Interviewer: The target is the ATP-dependent Clp protease adapter protein ClpS: MPDSHGTNSGTDSGLKTDYEQKVETPRMYRVLLHNDHYTTMDFVVEVLMKIFHMPAAQATQVMLDVHKKGMGICGVYSLDIAATKVSQVHEMAQNRQFPLKCSYEEA

The starting binder is a nanobody, numbered sequentially along its chain: DVQLVESGGGLVQPGGSLRLSCAASESIFGKGIMAWYRQGPGEQRELVAVILSDGDAFYADSVKGRFTISRDNAKNMVYLLMSNLRPEDTAVYYCNRLFGEPWGQGTQVTVSS

The two are predicted to dock like this:
């Protein structure tokens, strides 16, 4: 097939290869939890274990950072994953009526 | 005032089962995260299992599939059902809040033929 316009079964390997060759390391985002006066320490640990899949010891340390330093780092992810994690935290917090805030920033 | 009482340990053969119990005071138990730890001879205390306020449980890799943690919030009790026990499970077992002190006396589990 000489004509690239009619490129094969709609999945031209050459075009996909060229597209993929331009892939750069995606920008990464740090996800943060912020301290407040109402969210319990236990709930923060539950969030870190359920949503961020932290082992209990790590979750406890990050919770202590949130309590003592005002914020804690939950992980570093691509933009889509970071945004999903923030949404999951807010949903879990809202269901338990906690005002816990989660955000992301470029790492 | 007794704050944590572990019980149910004993001598058991490899492959056997034991069920540990933990009675905790209301001030320790609350609706908090509870856990079982163990300390083998000459070793540091290590986390074995964690149970969240809603009953979701998490386990160390070394015991996953063999141990089951559970809780009875009405009675302030935490349990550890240990199955298919191995010699390396020999330790003093402790319960507590995930990040709590003080510690109870623990209960000895010995797995030996």
């Amino acid at each position: 097939m000489p004509d690239s316009h009619g490129t094969n079964s709609g999945t031209d390997s050459g075009l996909k290869t060229d597209y993929e060759q331009k892939v750069e390391t995606p920008r990464m985002y740090r996800v943060l939890l912020h301290n407040d006066h109402y969210t319990t320490m236990d709930f923060v640990v539950e969030v870190l274990m359920k949503i961020f899949h932290m082992p209990a010891a790590q979750a406890t340390q990050v919770m202590l950072d949130v309590h003592k330093k005002g914020m804690g780092i939950c992980g570093v992810y691509s933009l889509d994953i970071a945004a999903t994690k923030v949404s999951q935290v807010h949903e879990m917090a809202q269901n338990r009526q906690f005002p816990l805030k989660c955000s992301y920033e470029e790492a | 005032d007794v704050q944590l009482v572990e019980s149910g340990g004993g001598l058991v053969q490899p492959g056997g089962s034991l069920r540990l119990s933990c009675a905790a005071s209301e001030s320790i138990f609350g609706k908090g995260i509870m856990a079982w730890y163990r300390q083998g001879p000459g070793e540091q205390r290590e986390l074995v299992a964690v149970i969240l306020s809603d009953g979701d449980a998490f386990y160390a890799d070394s015991v996953k599939g063999r141990f089951t943690i559970s809780r009875d919030n009405a009675k302030n009790m935490v349990y550890l059902l240990m199955s298919n026990l191995r010699p390396e499970d020999t330790a003093v077992y402790y319960c507590n809040r995930l990040f709590g002190e003080p510690w109870g006396q623990g209960t000895q589990v010995t797995v030996s033929s």

Designer: Every structure and binding outcome here is computed, with nothing measured.

Interviewer: What does R97L, in the binder's CDR3, do?

Designer: It is expected to hurt badly. R97 forms a salt bridge with the target's D42, which uncharged leucine cannot do. The mutant has no reliable modelled pose, suggesting that this charge pair anchors the binder.

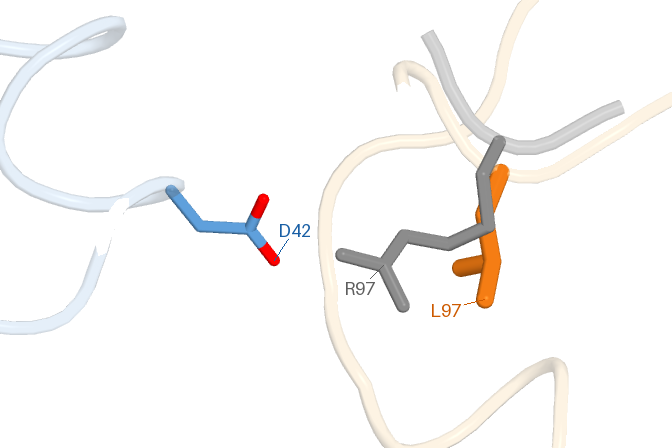
R97L is shown near target D42, with the old side chain gray, the new one orange and the target's residues blue. Only one of the repeated predictions is pictured each time, with dashes for its possible hydrogen bonds; the text follows the consensus of the predictions, so the two can differ.

Interviewer: And F58V+F99N?

Designer: The pair is predicted to destabilize the complex severely. In the parent, F58 in CDR2 rests against target M49, while F99 in CDR3 covers target V45, T60 and M63. Smaller valine and polar asparagine probably give up nonpolar contact, though their effects cannot be separated.

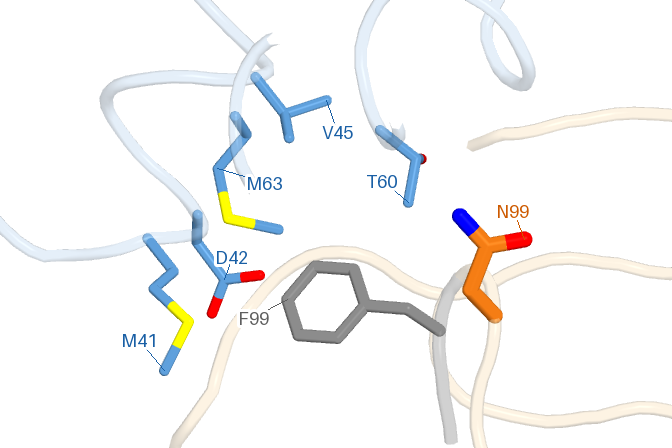
F99N is overlaid on the parent's pose near target V45, T60 and M63.

Interviewer: What about F58V+R97Y?

Designer: That should hurt greatly too, and no convincing arrangement emerges. Tyrosine lacks the charge that pairs with target D42, and valine has less reach toward target M49. Losing the arginine may be damaging enough alone.

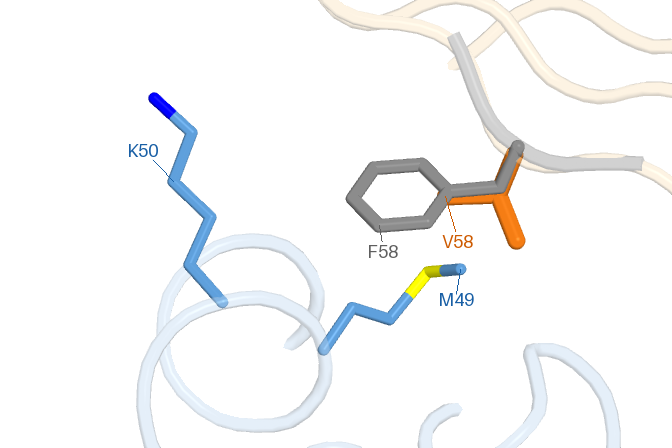
F58V is placed on the parent's pose beside target M49 and K50.

Interviewer: How does R97N+F99L fare?

Designer: Strong destabilization is predicted. Asparagine can form hydrogen bonds but cannot replace the salt bridge to target D42. Leucine keeps position 99 hydrophobic while changing its shape, and with the binder's placement uncertain, its share is unclear.

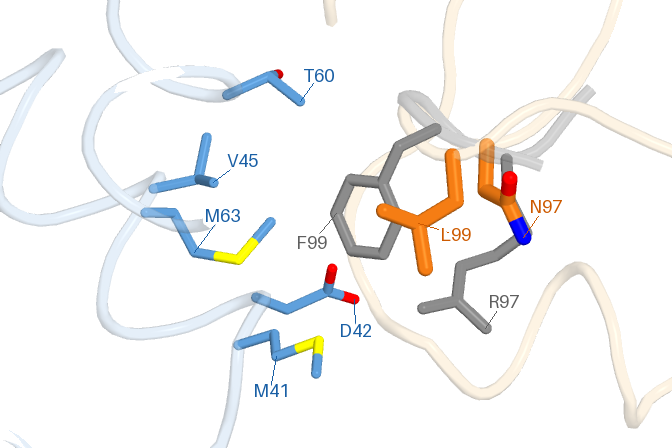
R97N+F99L appears with target D42, V45, T60 and M63.

Interviewer: What happens with I33K+S53Y?

Designer: It is expected to hurt a great deal. I33 in CDR1 nestles against target D42, V45 and E46, and S53 in CDR2 hydrogen-bonds to that same glutamate. Lysine might seem suited to acidic neighbours, but burying a charge is costly, and tyrosine may crowd the site. There is no trustworthy pose to confirm either idea.

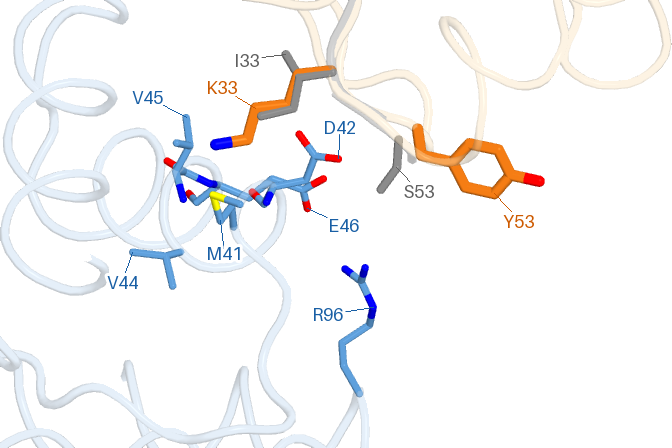
I33K+S53Y is superimposed on the parent's pose near target D42, V45, E46 and R96.

Interviewer: And K31G+F99I?

Designer: This is predicted to stabilize the complex, and it becomes the parent. Position 31 in CDR1 has no consistent target contact before or after. I99 keeps phenylalanine's contacts with target T60 and M63 but loses V45, while binder I33 gains a backbone hydrogen bond to target D42. A smaller hydrophobe or a more flexible CDR1 may let the binder settle better, but neither replacement can take sole credit.

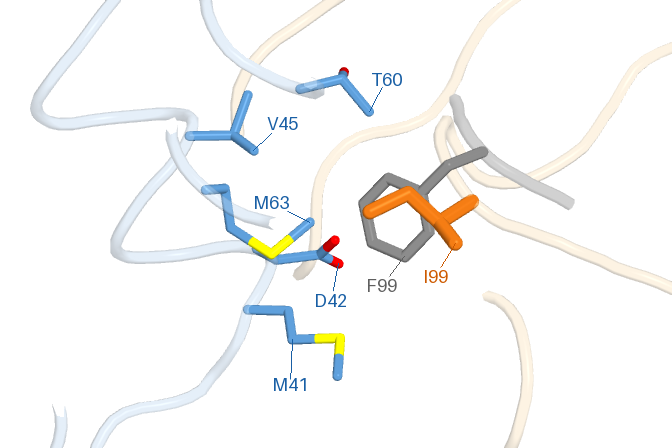
F99I is shown with target D42, V45, T60 and M63.

Interviewer: From that parent, what does S53H+L98M do?

Designer: It is expected to hurt. H53 retains the backbone hydrogen bond to target E46 and touches target R96, but loses serine's other bond to E46. In CDR3, M98 adds target V45 to leucine's contact with A56, while binder I99 trades target T60 for M41. The lost hydrogen bond may outweigh the added packing.

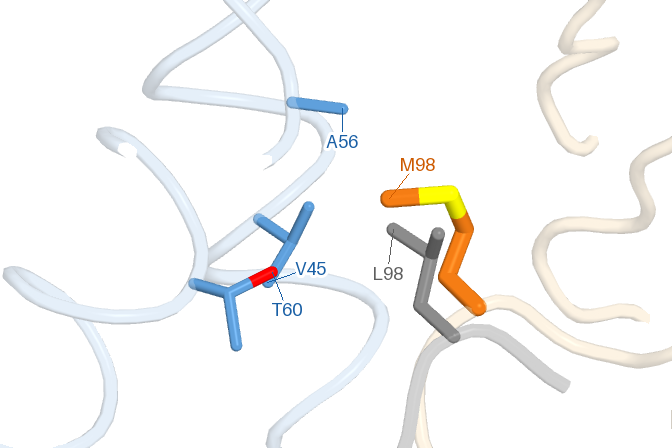
L98M appears beside target V45, A56 and T60.

Interviewer: What about L98F alone?

Designer: The prediction is that it destabilizes the complex. Leucine touches target A56, whereas phenylalanine also reaches V45 and T60. These extra contacts do not explain the decline, though the rigid ring may fit awkwardly against the helices.

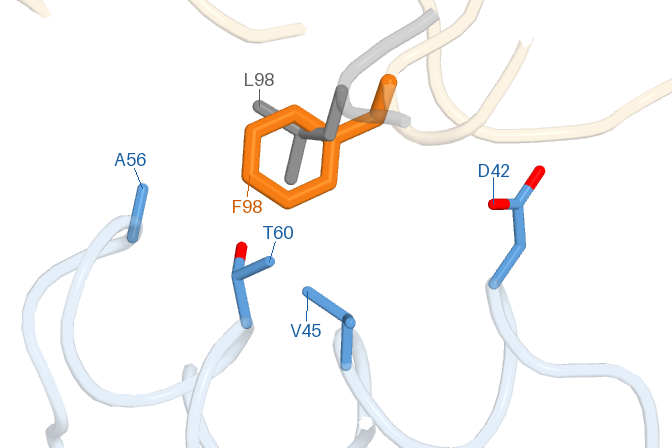
L98F is drawn with target D42, V45, A56 and T60.

Interviewer: And I33R?

Designer: It should hurt severely, leaving no dependable pose. The parent's I33 lies against target D42, V45 and E46, with a backbone hydrogen bond to D42. Despite those acids, the spot seems to suit a compact hydrophobe better than a long, charged side chain.

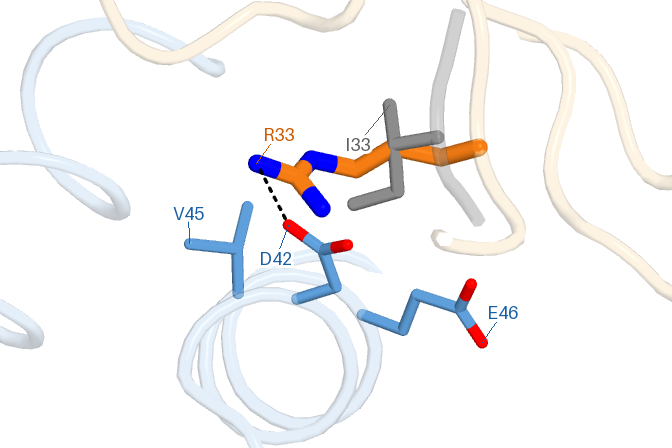
I33R is shown against target D42, V45 and E46.

Interviewer: How does D56Y+L98T come out?

Designer: It is predicted to destabilize the complex sharply. Tyrosine removes the salt bridge between D56 in CDR2 and target K50. Threonine is shorter and more polar than the leucine that meets target A56. Either loss could matter.

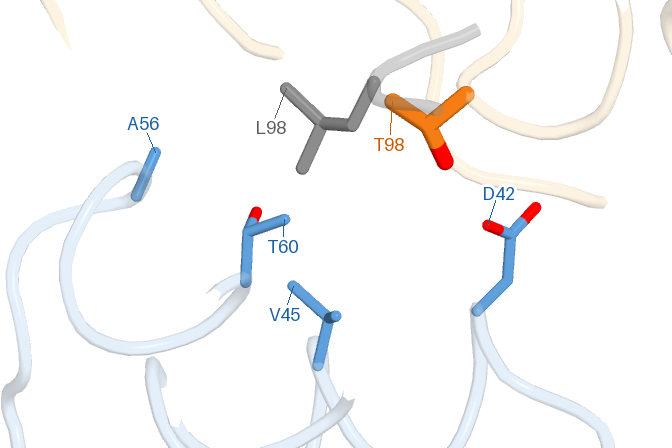
L98T is overlaid on the parent's pose near target V45, A56 and T60.

Interviewer: What of I33Y+L98F?

Designer: Together they are expected to hurt badly, and the binder finds no clear placement. L98F alone is less damaging, which points to an added cost from tyrosine. Its ring may be too large for isoleucine's space beside target D42, V45 and E46.

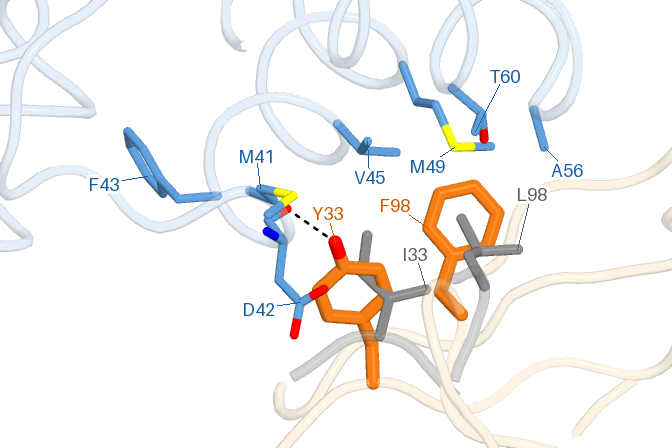
I33Y+L98F appears with target D42, V45, A56 and T60.

Interviewer: And V50W+I99F?

Designer: A large destabilization is predicted. Binder V50, in CDR2, only grazes target M49 and A56, but that need not mean there is room for tryptophan. The starting design accommodates F99 against target T60 and M63, so W50 is the likelier culprit, although no mutant isolates it.

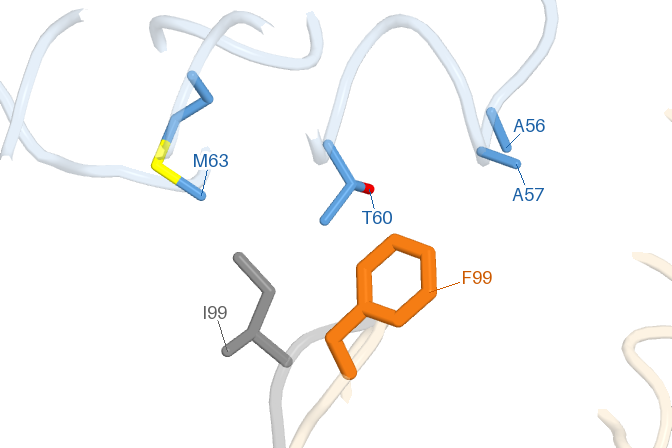
I99F is placed on the parent's pose beside target A56, A57, T60 and M63.

Interviewer: What does V50I+I99L do at those same positions?

Designer: Even this is expected to hurt greatly. Isoleucine adds just one carbon near target M49 and A56, and leucine shifts the branch point of the side chain facing target T60 and M63. Exact shape may matter, but without a credible pose the contacts cannot explain so large an effect.

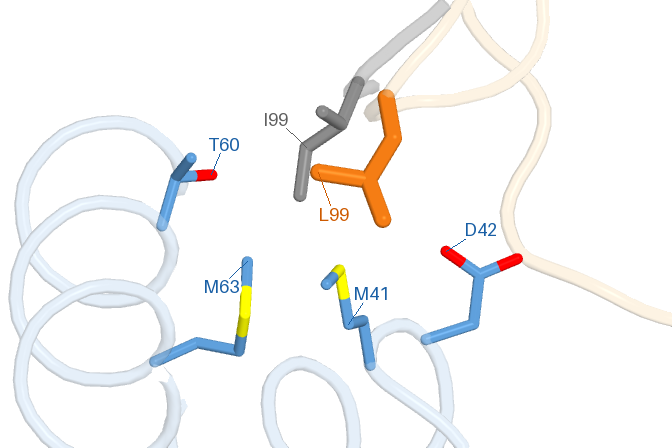
I99L is superimposed on the parent's pose near target M41, D42, T60 and M63.

Interviewer: How about L52E+D56Y?

Designer: These CDR2 replacements are predicted to destabilize the complex heavily. L52 lies along target E46 and K50, and D56 pairs with that lysine. Glutamate could in principle take over the salt bridge, but it sacrifices nonpolar surface and may be repelled by E46.

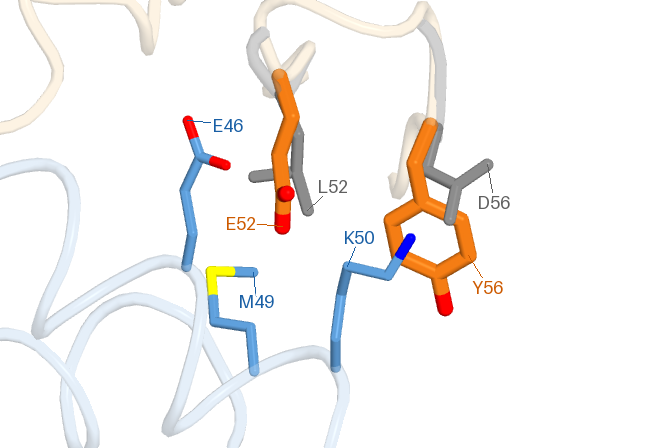
L52E+D56Y is overlaid on the parent's pose with target E46, M49 and K50.

Interviewer: And L52N+F58V?

Designer: That should hurt a lot, with no settled pose. Asparagine puts a polar group where leucine meets target E46 and K50, and valine removes the ring against target M49. Every mutant containing F58V fares poorly, but each also carries another replacement.

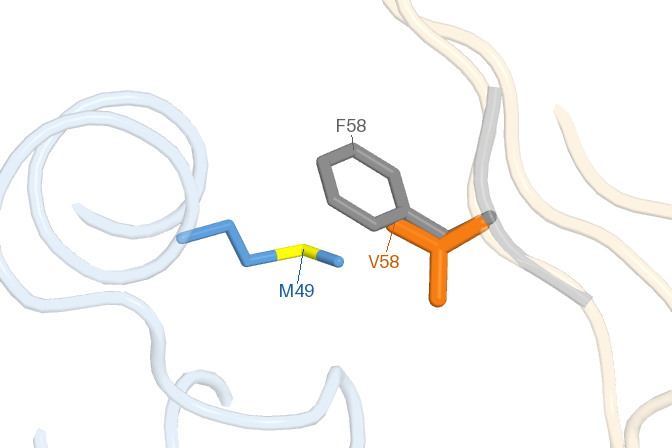
F58V is set on the parent's pose beside target M49.

Interviewer: What does E101G do?

Designer: It is expected to help greatly, and this mutant becomes the parent. Neither residue at this CDR3 position makes lasting contact with the target, so the effect looks indirect. Binder S53 gains a hydrogen bond to target R96, and binder I99 picks up target M41 and D42 while leaving T60. Glycine may let the loop relax, or removing a negative charge may ease the approach to an acidic helix.

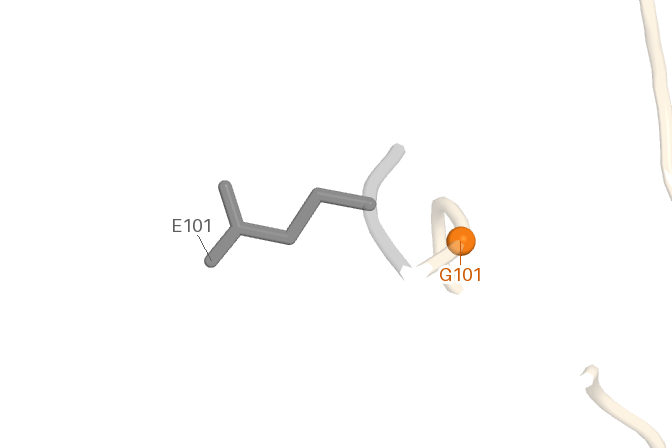
E101G is shown with no target residue near enough to draw.

Interviewer: And I33S+L98T on that parent?

Designer: It is predicted to destabilize the complex strongly. S33 touches target E46 and makes a backbone hydrogen bond there, but loses isoleucine's bond to target D42 and its packing against D42 and V45. T98 meets target V45 instead of A56. Both smaller, polar side chains probably cover the surface less well.

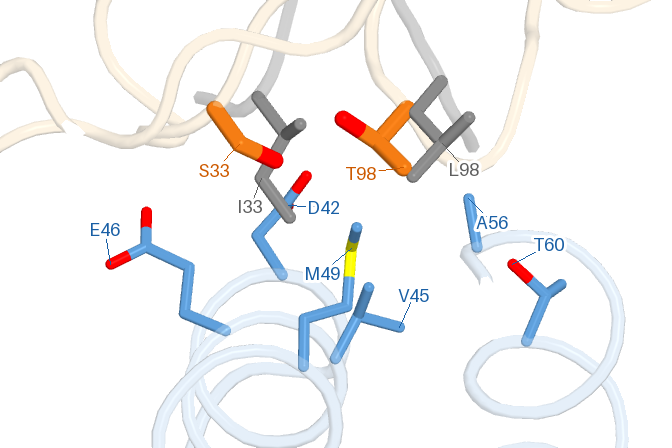
I33S+L98T appears with target D42, V45, E46 and A56.

Interviewer: Which design is best overall?

Designer: The one carrying K31G+F99I+E101G, which together are predicted to stabilize the complex greatly relative to the start, with a confidently modelled interface: DVQLVESGGGLVQPGGSLRLSCAASESIFGGGIMAWYRQGPGEQRELVAVILSDGDAFYADSVKGRFTISRDNAKNMVYLLMSNLRPEDTAVYYCNRLIGGPWGQGTQVTVSS

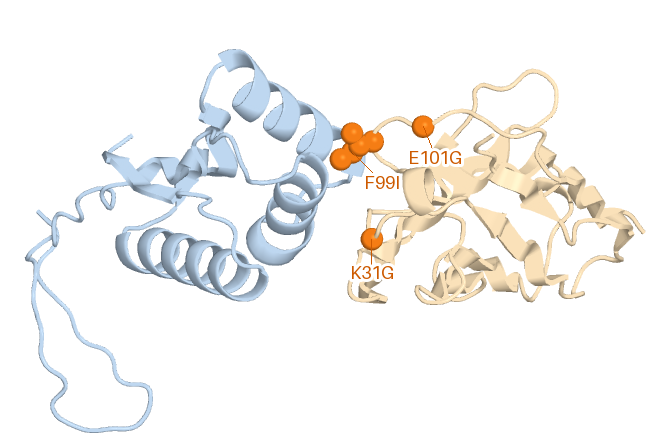
The whole final complex shows the target in pale blue, the binder in pale orange and the side chains that differ from the start as orange spheres.

Interviewer: So what does this target want from a binder?

Designer: The predictions favor closely fitted hydrophobic side chains flanked by matching charges. On the polar side, that means binder R97 against target D42, binder D54 and D56 against target K50, and a small hydrogen-bonding serine at 53 for target E46 and R96.

For packing, they favor isoleucine at binder position 33 against target D42, V45 and E46, and at 99 against target M41, D42, V45 and M63. Binder V50 and F58 cover target M49, binder L52 lies along target E46 and K50, and binder L98 meets target A56. Several of these preferences rest only on paired replacements, and D54 is never varied.

Outside the direct contacts, glycine is favored over glutamate at binder position 101. The predictions argue against breaking the salt bridges, putting charged or bulky residues at 33, enlarging 50 or 98, and making the hydrophobic positions polar.